Mutating a minibinder against N-(5'-phosphoribosyl)anthranilate isomerase

The target, this Rhodobacterales enzyme or possibly one domain of it, has the sequence: MPLPLPAPDANLKSLPVGPFGPAPTNPGWAAALFDSRAARKGGILRRAVRDVDREIGRAAFLDEVRKRGFHCLECAGQFIIICNAGQIRIVC

The starting design is an 82-residue minibinder: SDEEELSREIEKVLKRVAPTLRRVAKENKDLSTRKRLMKLLAIAILAIMDKLMGGGPNTDFVLPEKHLNKIIKFVAKIIKEQ

Predicted complex (target, then binder):
């Protein structure tokens, strides 16, 4: 059985819901997310983009990631947050 | 030990997805090295999390930094091969 790899999805078009759809005033959601054991240990969080949009909104979420110096990747409708403020070095 | 087993499982997944990573790297030669690295890294991490944590969209993965660095080095090597 071949590995079911998601196709890369680089399309960053906004959702059909307008830019002010989900309530943008849930900053506690991000704080709680990054206070988890995995985040505190410098782990990796995976969250559906749709869930993030619903809970806090994309722009506000990315601001919260940036404030903490973490790294956020997007692929196949998923955010991958590397909760390590250290550098990701390119050795090639 | 548990760390050696994790390392072996990560290596298995990386070897399995390597052809896909090479294809995506080739398809995206117009992107900067950093953008290609991040795109390939996302694919590799998703594949590893799917194998080790299941396919659920809301998962947390405590991954020691040395294993993350191994994944980054593997992806960077594929980019260098292009």
């Amino acid at each position: 059985m071949p590995l079911p790899l998601p196709a890369p999805d680089a399309n960053l078009k906004s959702l059909p819901v307008g830019p002010f759809g989900p309530a943008p005033t849930n900053p506690g959601w991000a704080a709680a997310l990054f206070d988890s054991r995995a985040a505190r240990k410098g782990g990796i969080l995976r969250r559906a983009v749709r869930d993030v949009d619903r809970e806090i909104g994309r722009a506000a979420f990315l601001d919260e990631v940036r404030k903490r110096g973490f790294h956020c990747l997007e692929c196949a409708g998923q955010f991958i947050i590397i909760c390590n403020a250290g550098q990701i070095r390119i050795v090639c | 030990s548990d760390e050696e087993e994790l390392s072996r499982e990560i290596e298995k997944v990386l070897k399995r997805v390597a052809p896909t990573l090479r294809r995506v790297a080739k398809e995206n030669k117009d992107l900067s090295t950093r953008k290609r690295l991040m795109k390939l890294l996302a694919i590799a991490i998703l594949a590893i999390m799917d194998k080790l944590m299941g396919g659920g969209p809301n998962t947390d993965f405590v991954l020691p930094e040395k294993h993350l660095n191994k994944i980054i080095k593997f992806v960077a090597k594929i980019i260098k091969e292009q």

The target site includes a strand running from Ile44 to Ala48, with the charged Arg46 and Arg47, a nearby helix bearing Arg37 and Ala38, and a hydrophobic surface formed by Leu73, Ile80, Ile82, Ile88 and Ile90. The binder lays its second helix on that surface and pairs a short strand, residues 59 to 61, with the target's strand.

All structures and binding effects here are computed, not measured. Each mutant is built on and compared with the reference, the best design so far.

What does Leu46Ile/Leu68Ala/Lys80Ile do to the starting design? In the second helix, Leu46 packs against target Arg46, Cys75, Gln78 and Ile80. In the third, Leu68 and Lys80 graze target Ile82 and Cys92, respectively.

Result: Predicted affinity falls sharply. No reliable bound structure emerges, so contacts cannot explain the loss.

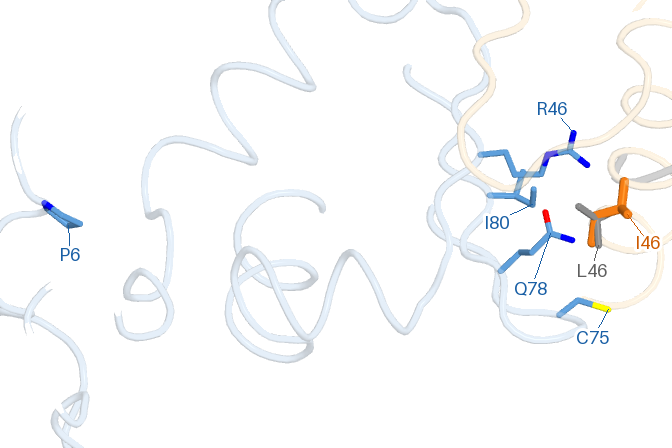
Leu46Ile near target Arg46, Cys75, Gln78 and Ile80, with the old side chain gray, the new one orange and target residues blue. These views use one predicted model apiece and draw its polar contacts as dashes; the text counts only contacts that most of the models share.

How does Phe61Leu/Glu65Gln fare? Phe61 makes a backbone hydrogen bond with target Ile44, and Glu65, in the third helix, brushes target Asn84.

Result: The mutant outperforms in silico and becomes the reference. Leu61 keeps the strand pairing, Gln65 hydrogen-bonds to target Asn84, and binder Pro57 now meets target Arg47 and Ala48. Amides pair well with each other, which may favor Gln65, though neither mutation is tested alone.

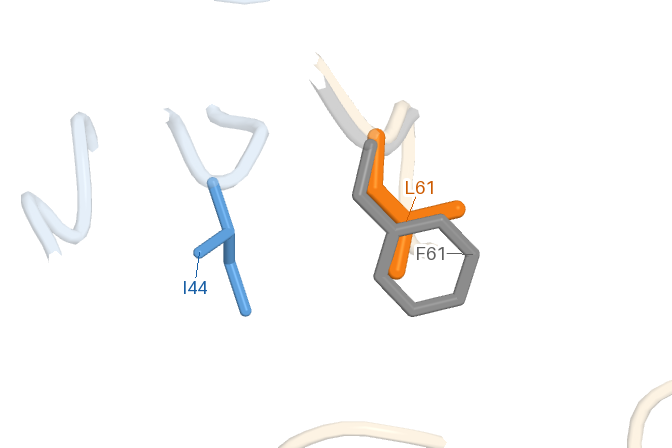
Phe61Leu beside target Ile44.

What follows from Leu37Phe/Met38Lys/Thr59Ser? The helix residues Leu37 and Met38 rest on target Ile90 and Leu73, respectively, while Thr59 hydrogen-bonds to target Arg46 and Arg47.

Result: Predicted affinity rises, and all three mutations are carried forward. Each new residue keeps its predecessor's partners, while binder Pro57 loses its recent contacts. The larger phenylalanine may cover target Ile90 better, but the contacts show no clear cause.

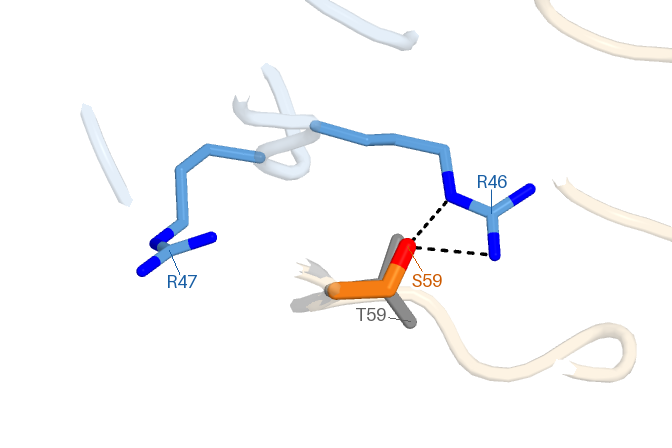
Thr59Ser with target Arg46 and Arg47.

How does the complex respond to Gly55Trp/Asn58Lys/Asp60Trp? In the loop before the binder's strand, Gly55 skims target Arg46 and Asn58 lies against target Arg47. Asp60 forms a salt bridge with that Arg47 and packs against target Ala38 and Leu45.

Result: The mutant underperforms in silico. Trp55 finds no lasting partner, and the Lys58 backbone bonds to target Arg46. Trp60 spreads over target residues including Leu33, Ala38 and Leu45, but the salt bridge disappears, as do some hydrogen bonds from binder Gly56 and Ser59. Broader packing apparently cannot replace these polar contacts.

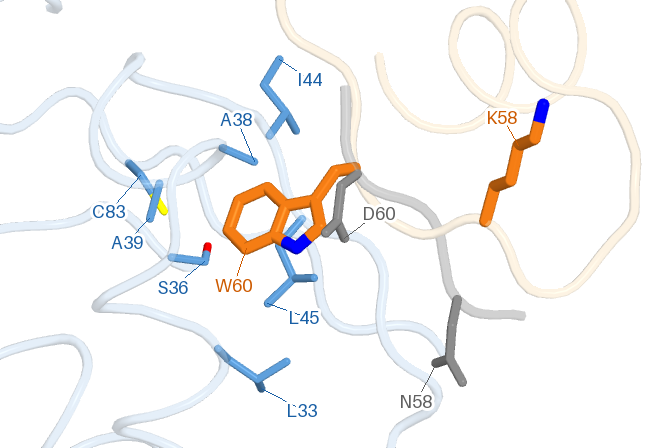
Asp60Trp and Asn58Lys, with target Leu33, Ala38, Ile44 and Leu45 among the residues drawn.

What about Leu46Ile/Leu61Gln? Leu46 touches target Arg46, Cys75 and Ile80, and Leu61 pairs with the backbone of target Ile44.

Result: The pair is predicted to be deleterious. Gln61 still pairs, but Ile46 retains only target Ile80, and binder Gly54 loses its bond to target Arg46. Isoleucine, branched close to the backbone, may fit poorly here, although the polar Gln61 could also contribute.

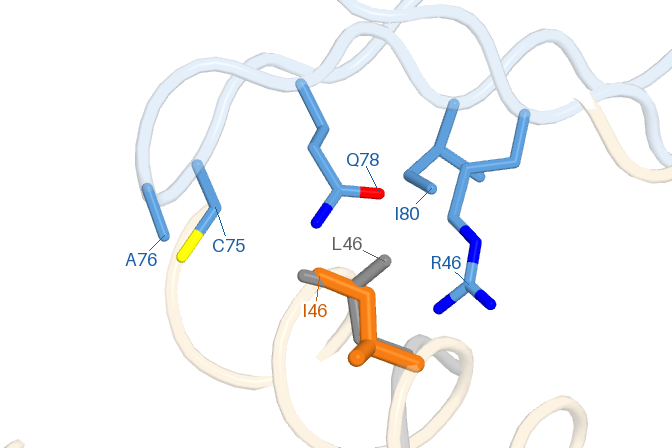
Leu46Ile near target Arg46, Cys75 and Ile80.

Where does Phe37Ile/Asn58Met/Asp60Glu lead? Phe37 sits on target Ile90 and Asn58 on target Arg47, while Asp60 bridges to that arginine and touches target Ala38 and Leu45.

Result: These mutations are predicted to destabilize the complex greatly. All three keep their partners, and binder Lys38 and Leu63 even gain packing, but binder Ser59 loses its backbone bond to target Arg47. Perhaps the longer glutamate strains the strand pairing.

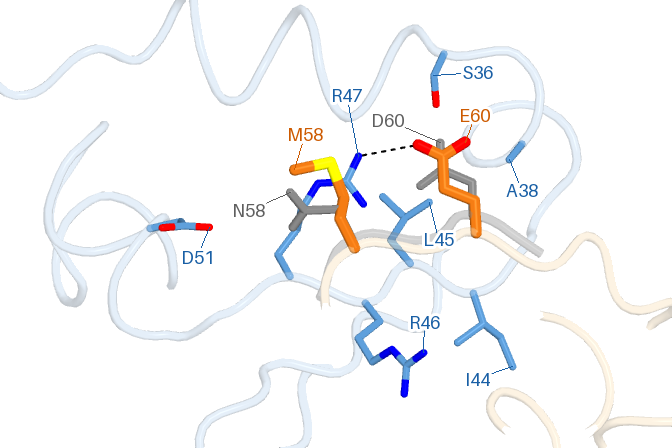
Asp60Glu and Asn58Met near target Ala38, Leu45, Arg46 and Arg47.

What is the effect of Ala42Gly/Leu61Met/Ile79Leu? Ala42, in the second helix, packs against target Leu73 and Cys75, Leu61 pairs with target Ile44, and Ile79, in the third helix, has no regular partner.

Result: The combination is predicted to be neutral, and the reference stays. Gly42 makes only faint contact, Met61 keeps the pairing, and Leu79 reaches target Cys92. Small gains and losses may cancel.

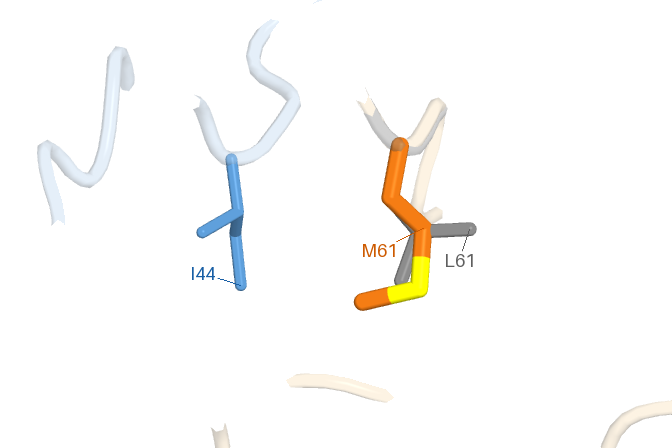
Leu61Met beside target Ile44.

What happens with Leu46Ser/Met49Ile/Val62Glu? Leu46 lies against target Arg46, Cys75 and Ile80, and Met49, a helical turn away, against target Ile44 and Arg46. Val62, just past the strand, touches target Ala38 and Lys41.

Result: The mutant is predicted to be beneficial and becomes the reference. Ser46 hydrogen-bonds to target Arg46, Ile49 packs against it, and Glu62 forms a salt bridge with target Arg37. Giving these arginines new polar partners plausibly outweighs the hydrogen bonds that binder Gly54 and Ser59 lose to target Arg46, though the credit cannot be divided.

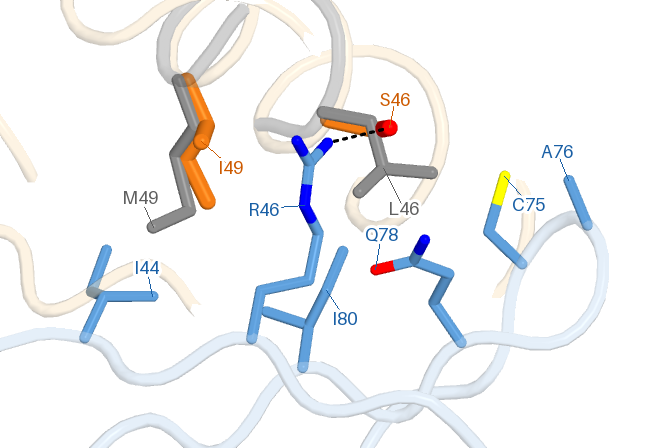
Leu46Ser and Met49Ile near target Ile44, Arg46, Cys75 and Ile80.

What does Lys77Arg/Lys80Arg bring? Both lysines sit in the third helix without consistent target contact.

Result: Predicted affinity is essentially unchanged, so neither is kept. Arg77 stays free and Arg80 touches target Cys92. Swapping one positive residue for another at the periphery seems to matter little.

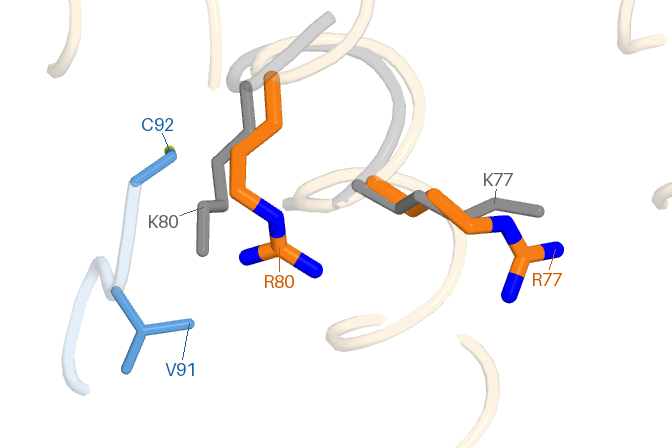
Lys80Arg and Lys77Arg with target Val91 and Cys92.

How does Ile43Val/Pro57Gly/Lys80Arg compare? Ile43, in the second helix, brushes target Cys75, while the loop's Pro57 and the third helix's Lys80 have no stable partners.

Result: It matches the reference in silico and is set aside. Val43 still brushes target Cys75, Arg80 stays free, and the Gly57 backbone bonds to target Arg46. Added loop flexibility may offset that bond.

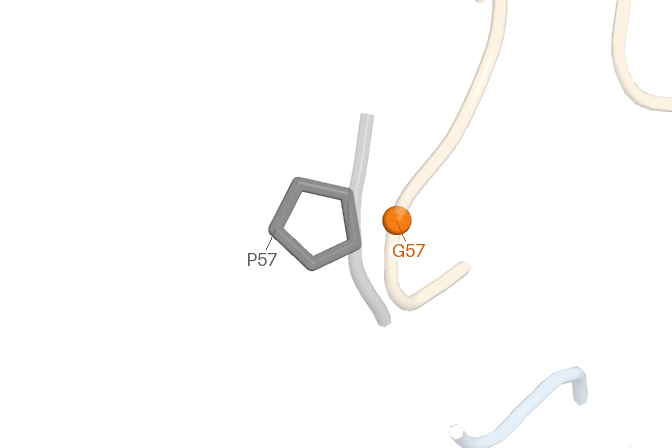
Pro57Gly, with no target residue close enough to be drawn.

What comes of Arg34Gln/Lys80Arg? Arg34, early in the second helix, grazes target Ile90, and Lys80 holds no contact.

Result: The pair is predicted to be neutral and is not adopted. Gln34 grazes the same residue and Arg80 remains free, suggesting that the charge at binder position 34 is dispensable.

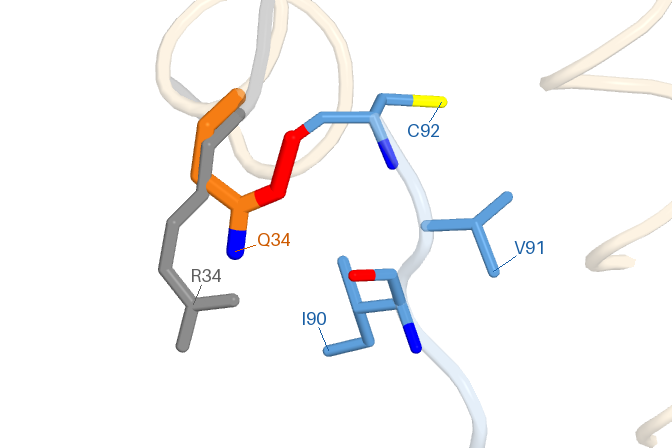
Arg34Gln near target Ile90, Val91 and Cys92.

What does Arg34Lys/Leu63Val/Leu68Val do? Arg34 skims target Ile90, the loop residue Leu63 lightly touches target Gly42, Gly43 and Ile44, and Leu68 packs against target Ile88.

Result: Predicted affinity falls. Lys34 loses touch, both valines pack against target Ile44, and Val68 keeps target Ile88. Binder Ala42 gains target Cys75, but Ser46 loses a hydrogen bond to target Arg46. The shorter side chains may shift how the binder sits.

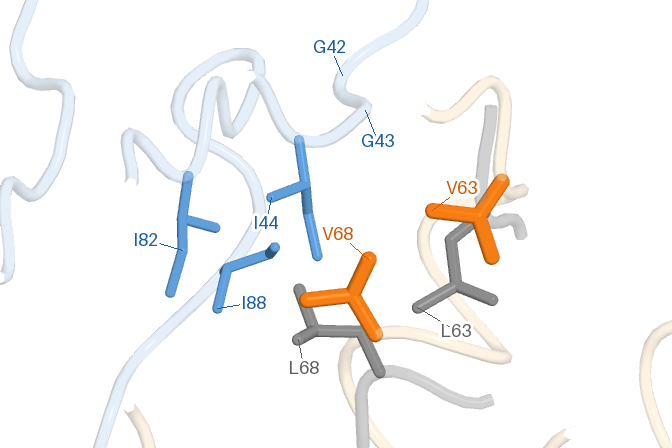
Leu68Val and Leu63Val among target Gly42, Gly43, Ile44, Ile82 and Ile88.

How does Arg34Ala/Asp50Tyr/Asp60Ile fare? Arg34 brushes target Ile90. Asp50, in the second helix, forms a salt bridge with target Arg46, and Asp60 forms one with target Arg47 while touching target Leu45.

Result: The mutant underperforms badly in silico, and no trustworthy bound arrangement is found. Removing the acidic partners of both arginines is a likely cause.

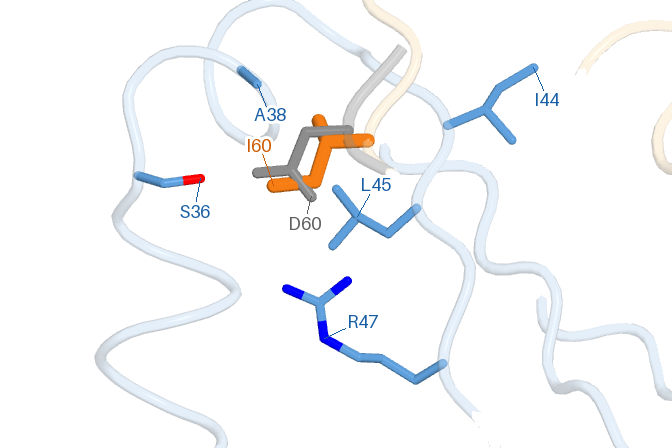
Asp60Ile near target Ala38, Leu45 and Arg47.

What follows from Phe37Met/Gly56Gln/Ser59Gln? Phe37 covers target Ile90 and Cys92, the loop's Gly56 skims target Arg46, and the Ser59 backbone bonds to target Arg46 and Arg47.

Result: The set is predicted to destabilize the complex. Gln59 keeps the backbone bonds, and binder Gln56 and Gly54 add bonds to target Arg46. However, Met37 loses target Cys92 and binder Leu41 leaves target Leu73, so poorer helix packing may be responsible.

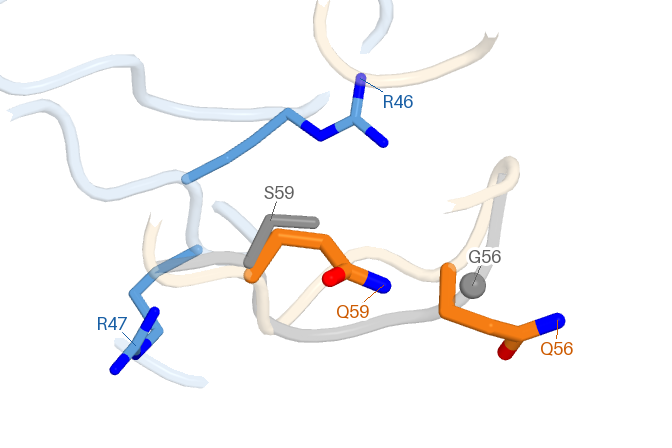
Ser59Gln and Gly56Gln with target Arg46 and Arg47.

What about Thr33Ser/Lys38Asn/Asp60Glu? In the second helix, Thr33 touches target Cys92 and Lys38 lies on target Leu73. Asp60 engages target Leu45 and Arg47.

Result: The mutant is predicted to be deleterious. Ser33 loses its contact, Asn38 keeps its own, and Glu60 retains the salt bridge while adding target Ala38. The missing threonine methyl may matter, and Glu60 again accompanies a loss, hinting that length counts as well as charge.

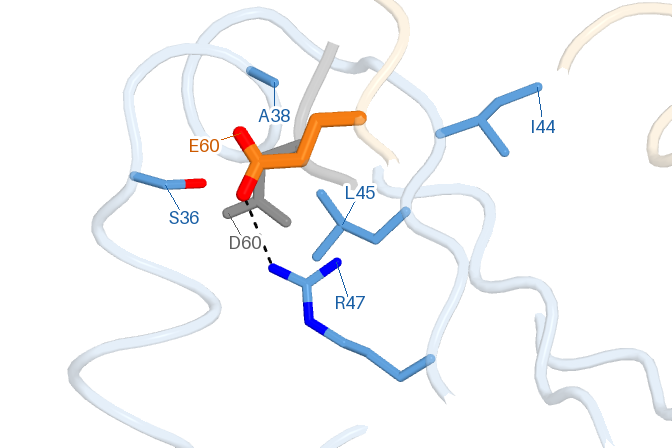
Asp60Glu near target Ala38, Leu45 and Arg47.

Where does Leu41Val/Asp60Glu/Leu61Tyr lead? Leu41 packs against target Leu73 from the second helix, Asp60 meets target Leu45 and Arg47, and Leu61 pairs with target Ile44.

Result: Predicted affinity falls steeply. All three keep their partners and binder Leu63 gains target Ile44, but the Ser46 backbone loses its bond to target Arg46. Larger side chains on the strand may disturb the fit, though the contacts hardly explain so large a drop.

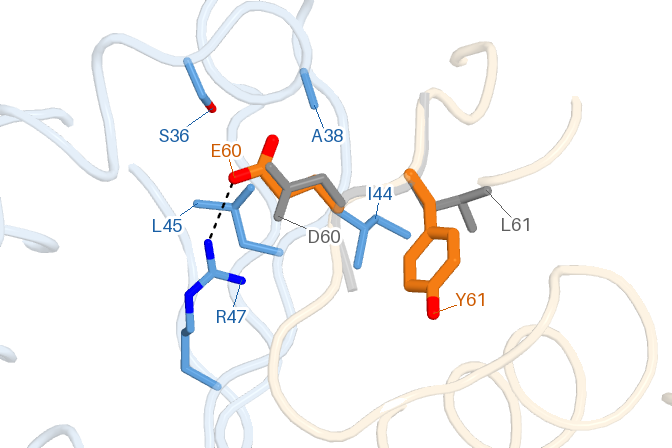
Asp60Glu and Leu61Tyr near target Ile44, Leu45 and Arg47.

What is the effect of Phe37Val/Ser46Glu/Leu61Ala? Phe37 rests on target Ile90 and Cys92, Ser46 hydrogen-bonds to target Arg46, and Leu61 pairs with target Ile44.

Result: The combination is predicted to be strongly deleterious. Val37 and Ala61 keep their partners, Glu46 forms a salt bridge with target Arg46, and binder Ile49, Ser59 and Leu63 gain contacts. The contacts leave the loss unexplained, but shrinking two hydrophobic side chains may cost more than the bridge returns.

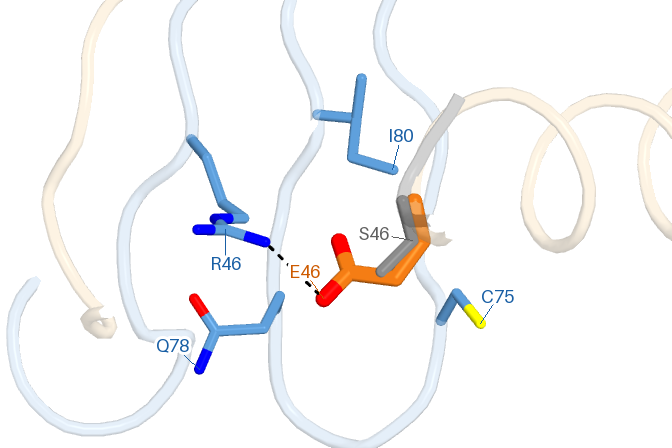
Ser46Glu near target Arg46, Cys75, Gln78 and Ile80.

What happens with Phe37Ile/Lys38Ile? Phe37 lies on target Ile90 and Cys92, and Lys38 on target Leu73.

Result: The mutant underperforms in silico. Ile37 loses target Cys92, Ile38 only grazes target Leu73, and binder Ile45 loses target Ile82. The isoleucines probably lack the reach of the residues they replace.

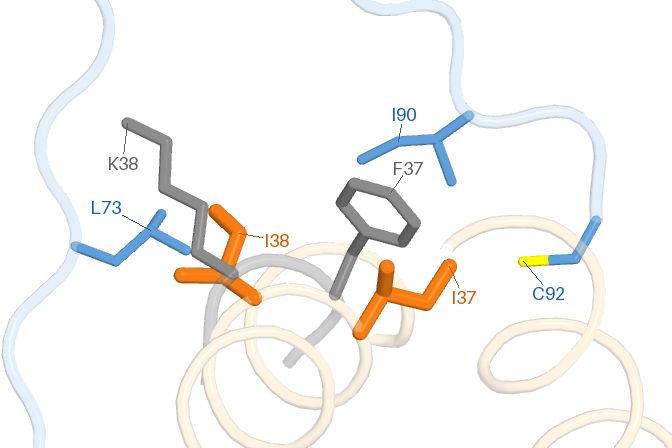
Phe37Ile and Lys38Ile with target Leu73, Ile90 and Cys92.

How does Arg34Gln/Pro57Gly compare? Arg34 brushes target Ile90, and Pro57 has no regular partner.

Result: Predicted affinity holds level, and the reference stays. Gln34 drifts out of contact, the Gly57 backbone bonds to target Arg46, and binder Asn58 bonds to the backbone of target Ala48. Extra bonds from this loop seem to add little.

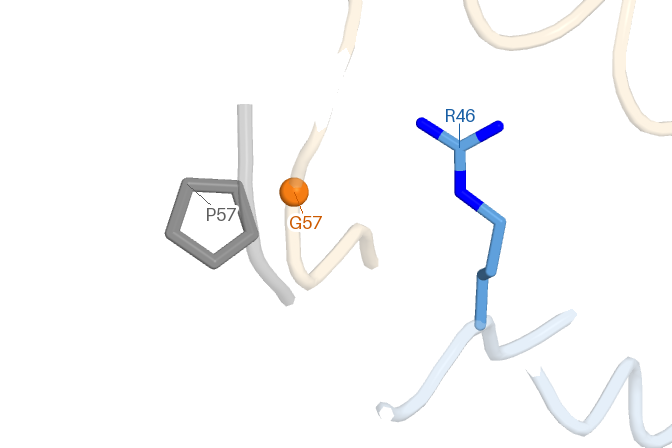
Pro57Gly beside target Arg46.

The best design overall carries Leu37Phe/Met38Lys/Leu46Ser/Met49Ile/Thr59Ser/Phe61Leu/Val62Glu/Glu65Gln. It far outperforms the starting design in silico, and its interface is predicted with confidence.

Its sequence is: SDEEELSREIEKVLKRVAPTLRRVAKENKDLSTRKRFKKLLAIAISAIIDKLMGGGPNSDLELPQKHLNKIIKFVAKIIKEQ

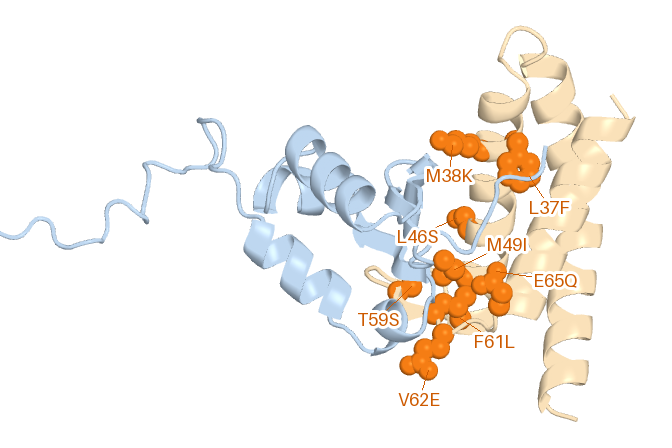
The whole final complex, with the target pale blue, the binder pale orange and side chains that differ from the start as orange spheres.

Because the mutations come in groups, the lessons for single positions are inferences. The predictions favor a binder that pairs its strand with target Ile44 and Arg46 and gives the target's arginines acidic partners: Asp50 for Arg46, Asp60 for Arg47 and Glu62 for Arg37. They also favor a small polar Ser46 with Ile49 against target Arg46, leucine or methionine at binder position 61, and Gln65 facing target Asn84.

On the hydrophobic surface, the predictions favor side chains with reach: Phe37 over target Ile90 and Cys92, Lys38 and Leu41 on target Leu73, Ile45 on target Ile44, Ile80 and Ile82, and Leu68 on target Ile88. Binder positions 34, 57, 77 and 80 tolerate some substitutions without predicted gain. The changes to avoid, all seen only in mutants that underperform in silico, are replacing Asp60, even with glutamate, shrinking Phe37, Leu41 or Leu68, and placing isoleucine or glutamate at binder position 46.